# Side-chain swaps in a minibinder against a Streptomyces TIGR03086 family protein

The target is a TIGR03086 family protein from Streptomyces.

Target sequence: MNATPVDDLATVLGAVGDVLTQVREDQWHAPTPSGEWDVREVVNHMVLGDLRTAEVLCGGPGLAFGAFDPTMEDALGDEEVASFRSAGVKLLAALRQPGVLEQSFELPIGTVPGFVIVHVRTVEALVHGWDVARAIGRRLDVPEQLAEAELLFSSEAMAGAARESMPFASPEPVADDAPALDRLAAFLGRPVAPEGLSSL

Starting binder: MTLKEEINEALDSIIEKYLESGKPLSSSGYFKIVVLDYYKNKIKDDDDEDISDDLKKKISKLLDAVKKFVKSKDLNFLF

All structures and effects on binding described here are a prediction model's presumably reasonable guesses, not measurements.

## 1. Position 76

The first variant swaps N to R at binder position 76, a loop residue that hydrogen-bonds to target E36. The modelled interface deteriorates, so the starting binder remains the reference, the best design so far. R76 loses the bond and only grazes target F65. Distant packing against target F168 and A157 also thins, so the cost may not be purely local.

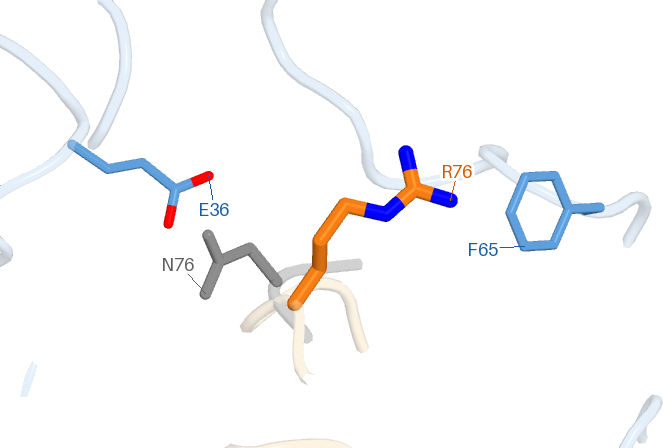
N to R at position 76, with the old side chain gray, the new one orange, and target E36 and F65 blue. Dashes in these pictures mark polar contacts in a single prediction; the discussion ignores those that don't recur across predictions.

## 2. Position 27

S to D at position 27, in helix 2, replaces a serine hydrogen-bonded to target E124. The modelled interaction gets stronger, and the swap is kept. D27 hydrogen-bonds to target H45 and H128 and rests against both and E124. This broader contact apparently outweighs the like charge of E124.

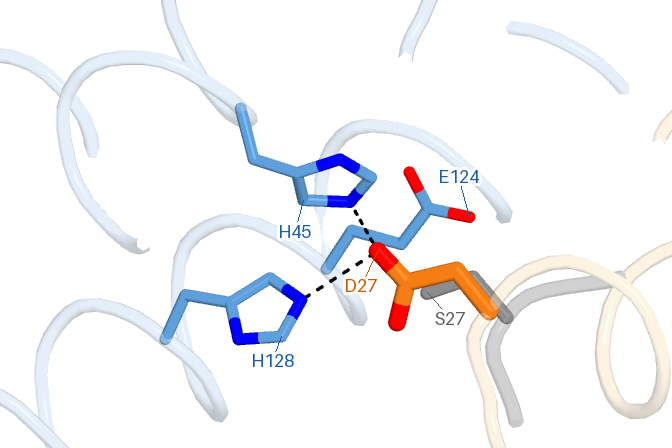
S to D at position 27, with target H45, E124 and H128.

## 3. Position 79

The binder's last residue, which in the reference only brushes target I109, is swapped from F to N at position 79. The modelled interface is essentially unchanged, and the reference stands. N79 lies against target F68, and an aromatic ring seems unnecessary here.

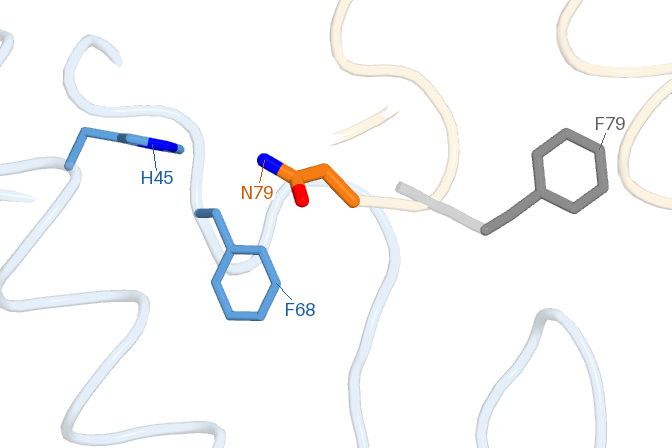
F to N at position 79, with the old binder laid onto the new pose beside target H45 and F68.

## 4. Position 30

Y to F at position 30 removes a hydroxyl that bonds to target S154, from a residue also touching target V123, M158 and L188. The modelled interface deteriorates sharply, and Y30 stays. The variant cannot be placed reliably on the target, so blaming the missing hydrogen bond is only a conjecture.

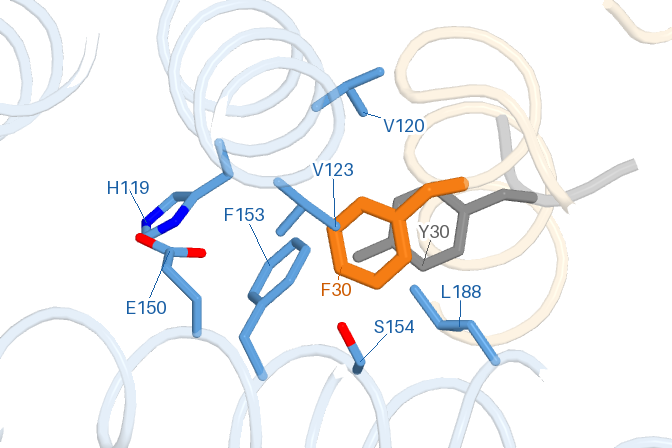
Y to F at position 30, laid onto the earlier design's pose among target V123, S154 and L188.

## 5. Positions 8, 32 and 40

This variant combines N to A at position 8, K to L at position 32 and K to Y at position 40. Binder K32 lies against target I109, while N8 and K40 scarcely reach target G160. The modelled interface improves, and all three swaps enter the reference.

L32 keeps the contact with target I109, which binder L78 now joins. A8 has no steady partner, Y40 skims target E164, and helix 1 loses some packing. Leucine plausibly suits the nonpolar I109 better than lysine does, but no swap can be credited individually.

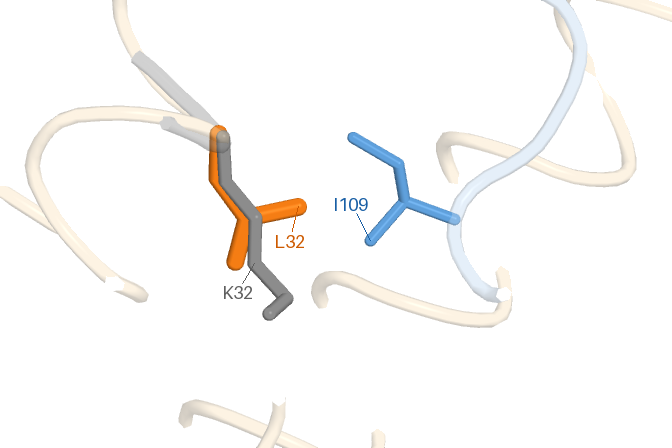
K to L at position 32, with target I109.

## 6. Position 18

Binder Y18, in helix 1, touches target P171 and G189 and hydrogen-bonds to the backbone of F187 and G189. With Y to W at position 18, the modelled interaction gets stronger, giving a new reference. W18 settles against target M158, P171 and L188, and its larger nonpolar surface probably repays the lost bonds. Elsewhere, binder D12 and Y40 gain packing with target R163 and G160, respectively.

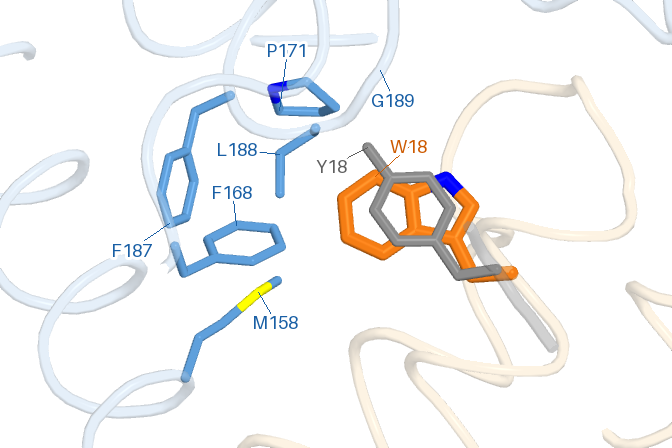
Y to W at position 18, with target M158, P171, L188 and G189.

## 7. Position 37

D to N at position 37 neutralizes a helix 2 residue resting on target A157. The modelled interaction holds steady, and D37 is retained. N37 makes the same contact, suggesting that the charge contributes little.

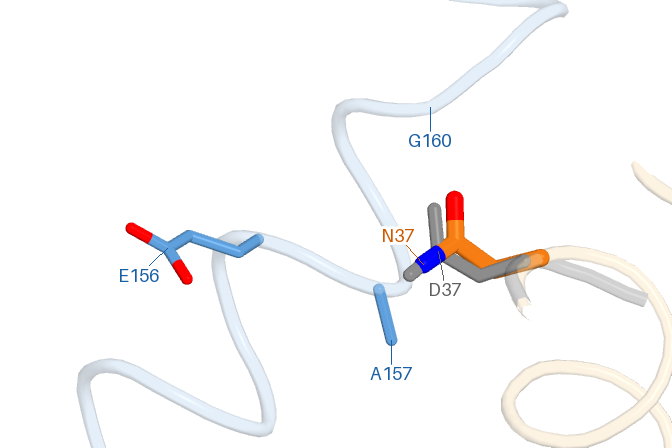
D to N at position 37, with target E156, A157 and G160.

## 8. Position 12

D to S at position 12 replaces a helix 1 residue that forms a salt bridge with target R163. The modelled interaction gets much weaker, and the swap is dropped. S12 finds no stable contact, and the binder sits differently on the target. The charge pair may help to orient helix 1.

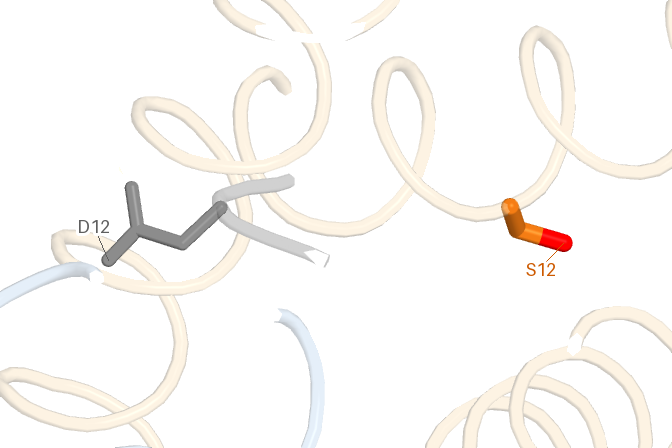
D to S at position 12, with the old binder laid onto the new pose and no target residue close enough to draw.

## 9. Position 30

Y to F at position 30 is now made in the current reference, where the tyrosine contacts target V120, V123 and L188 and hydrogen-bonds to S154. The modelled interface hardly changes, and Y30 remains.

F30 preserves the packing without the bond. The contrast with variant 4 suggests that the swaps adopted since then make the hydroxyl dispensable, perhaps by steadying the binder elsewhere.

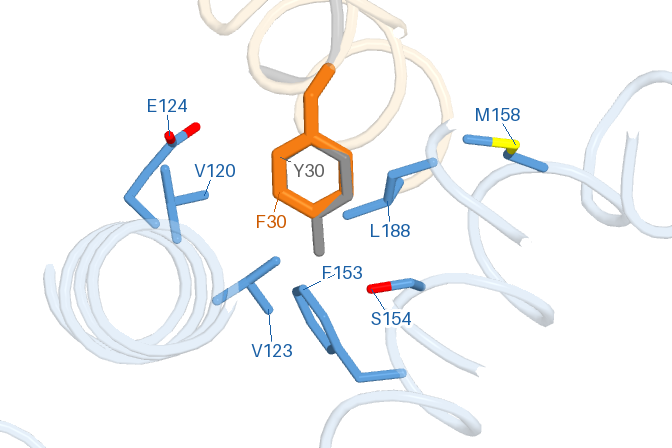
Y to F at position 30, with target V120, V123, S154 and L188.

## 10. Position 8

A to D at position 8 puts an acid in helix 1, where alanine lightly touches target A161 and R163. The modelled interface deteriorates greatly, so A8 stays. D8 only grazes R163, while binder D12, P24 and V35 lose packing with target R163, S34 and I109, respectively. One possibility is that D8 repels D12, a helical turn away.

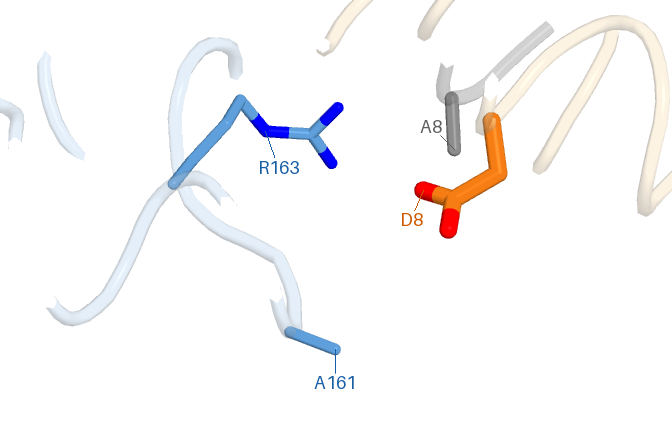
A to D at position 8, with target A161 and R163.

## 11. Position 34

In helix 2, V to I at position 34 enlarges a side chain that meets target V120 and F153. Little changes in the modelled interaction, and the reference keeps V34. I34 has the same partners, so the site appears to accept an extra carbon without rewarding it.

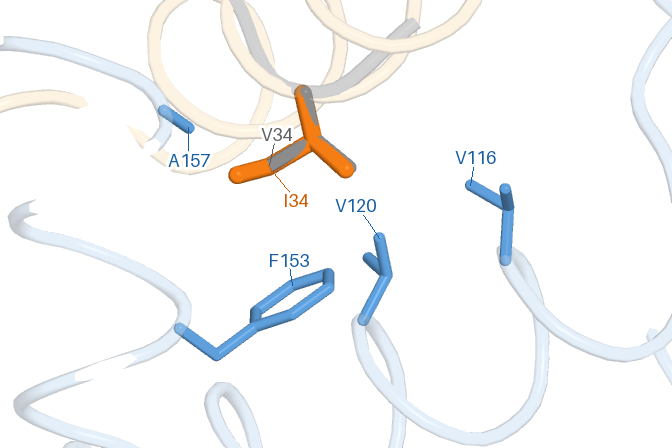
V to I at position 34, with target V120 and F153.

## 12. Positions 32, 37 and 65

The swaps are L to F at position 32, D to K at position 37 and A to N at position 65, in helix 3. Binder L32 and A65 touch target I109, and D37 touches target A157. The modelled interface stays about level, and none is adopted.

F32 and K37 keep those partners. New hydrogen bonds reach the target backbone, from K37 to A159 and from N65 to P108 and I109. They may merely replace bonds to water, or the swaps may offset one another.

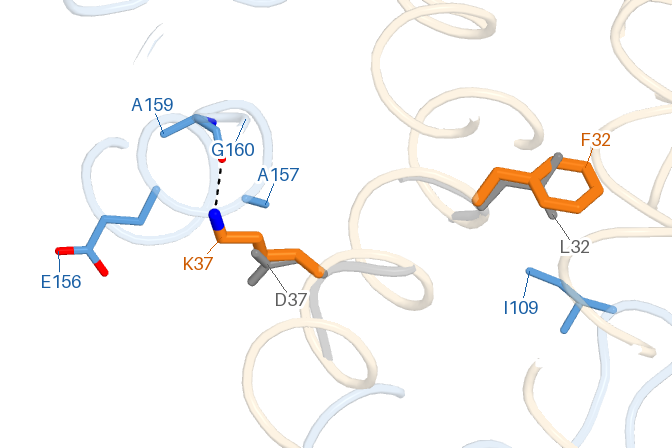
D to K at position 37 and L to F at position 32, with target I109, A157 and A159.

## 13. Positions 23, 24 and 30

K to R at position 23 and P to I at position 24, both in a loop, accompany Y to M at position 30. Binder K23 brushes target E36, P24 meets target S34, G189 and R190, and Y30 sits among target V120, V123, S154 and L188. The modelled interaction gets far weaker, and all three are discarded.

R23 reaches target P171, I24 retains only S34, and M30 contacts V123 and E124. Losing either the rigid proline or the aromatic ring could be responsible.

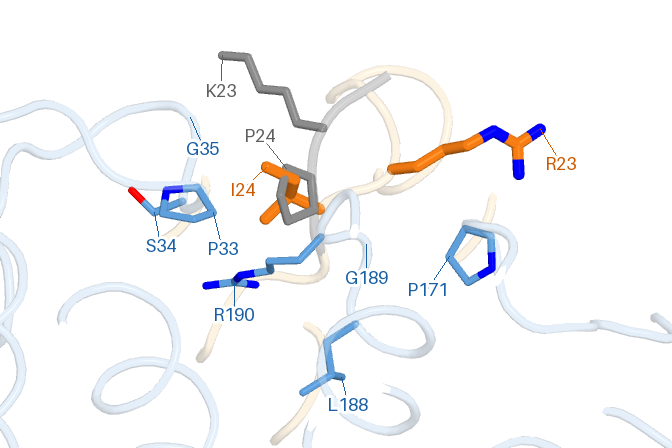
P to I at position 24 and K to R at position 23, with target S34, P171, G189 and R190.

## 14. Position 24

P to L at position 24 alters only the proline lying against target S34, G189 and R190. The modelled interface deteriorates markedly, and P24 is retained. L24 keeps all three partners, but binder L25 loses its backbone hydrogen bond to target L188, and binder D12 its salt bridge to R163. Proline probably holds the loop in a shape that supports these contacts.

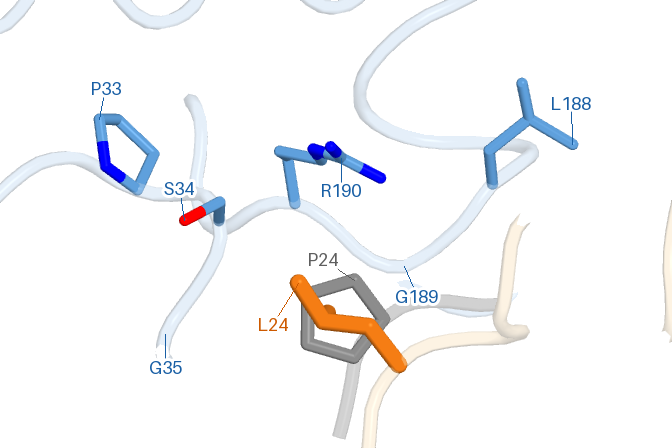
P to L at position 24, with target S34, G189 and R190.

## 15. Position 8

A to K at position 8 introduces a positive charge where alanine skims target A161 and R163. The modelled interaction is much as before, leaving the reference in place. K8 just reaches target A162. Its tolerance suggests that the trouble with aspartate was not simply added bulk.

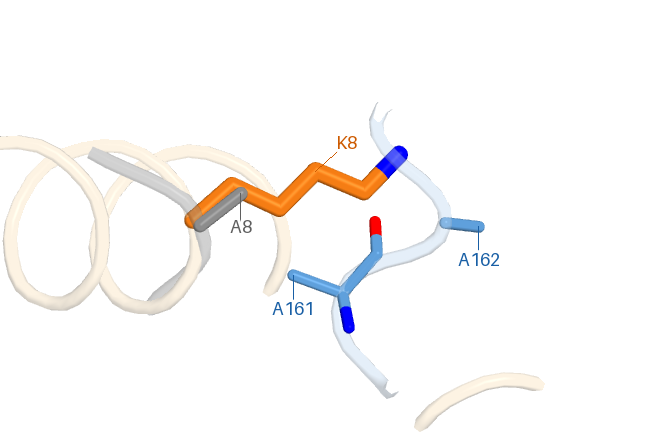
A to K at position 8, with target A161 and A162.

## 16. Position 25

Binder L25, in the loop, leans on target L188, and their backbones share a hydrogen bond. After L to Q at position 25, the modelled interaction gets much weaker, and the swap is rejected. No dependable bound arrangement emerges, so new contacts cannot be assigned. A polar amide is presumably a poor substitute for leucine against L188.

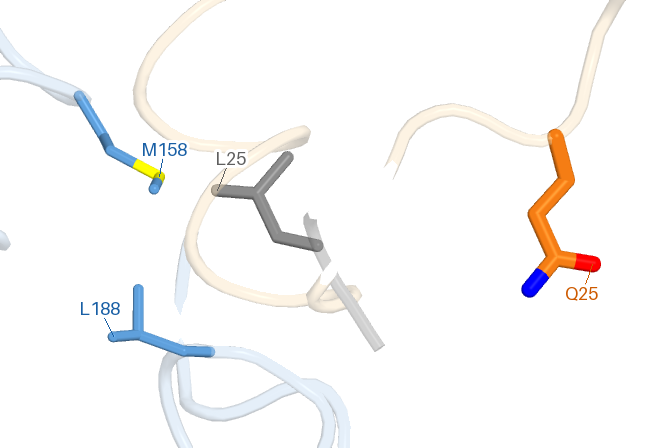
L to Q at position 25, laid onto the earlier design's pose beside target M158 and L188.

## 17. Position 27

D to N at position 27 neutralizes the residue that hydrogen-bonds to target H45 and H128 beside E124. The modelled interface is about the same, and D27 stays. N27 contacts H45 and E124 without either bond. Filling this site may matter more than charge, or relief from E124 repulsion may balance the lost bonds.

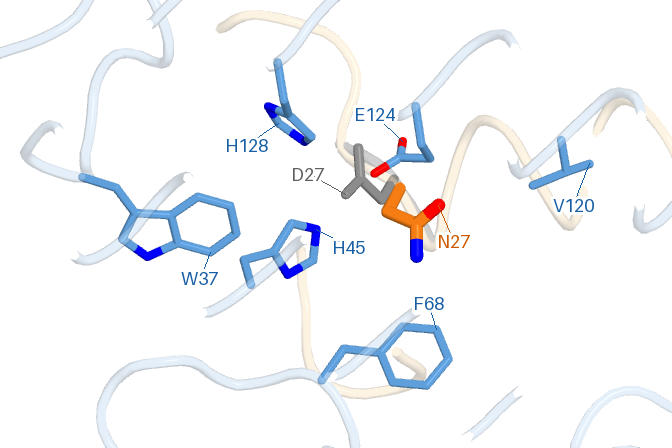
D to N at position 27, with target H45, E124 and H128.

## What the predictions favor

The best design is variant 6, whose modelled interface improves greatly on the start. It carries A8, W18, D27, L32 and Y40.

Final binder: MTLKEEIAEALDSIIEKWLESGKPLSDSGYFLIVVLDYYYNKIKDDDDEDISDDLKKKISKLLDAVKKFVKSKDLNFLF

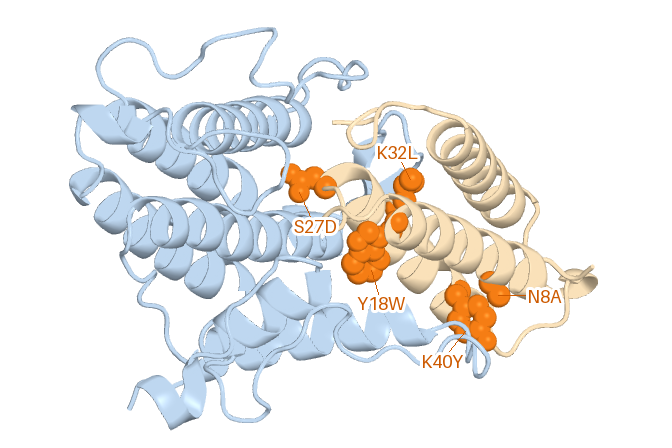
The final complex, with the target pale blue, the binder pale orange, and side chains that differ from the start as orange spheres.

The predictions favor a largely nonpolar face on binder helix 2. F31, L32 and V35 cover target I109, while Y30 and V34 meet the patch around target V120. Position 30 suits an aromatic ring, with tyrosine safer than phenylalanine. At position 27, aspartate or asparagine suits the polar site by target H45 and E124.

Around target L188, the favored binder residues are tryptophan at 18, proline at 24 and leucine at 25, while aspartate at 12 pairs with target R163. Binder positions 34, 37 and 79 tolerate the swaps tried. The predictions argue against aspartate at 8, serine at 12, replacing the proline at 24, glutamine at 25 and arginine at 76.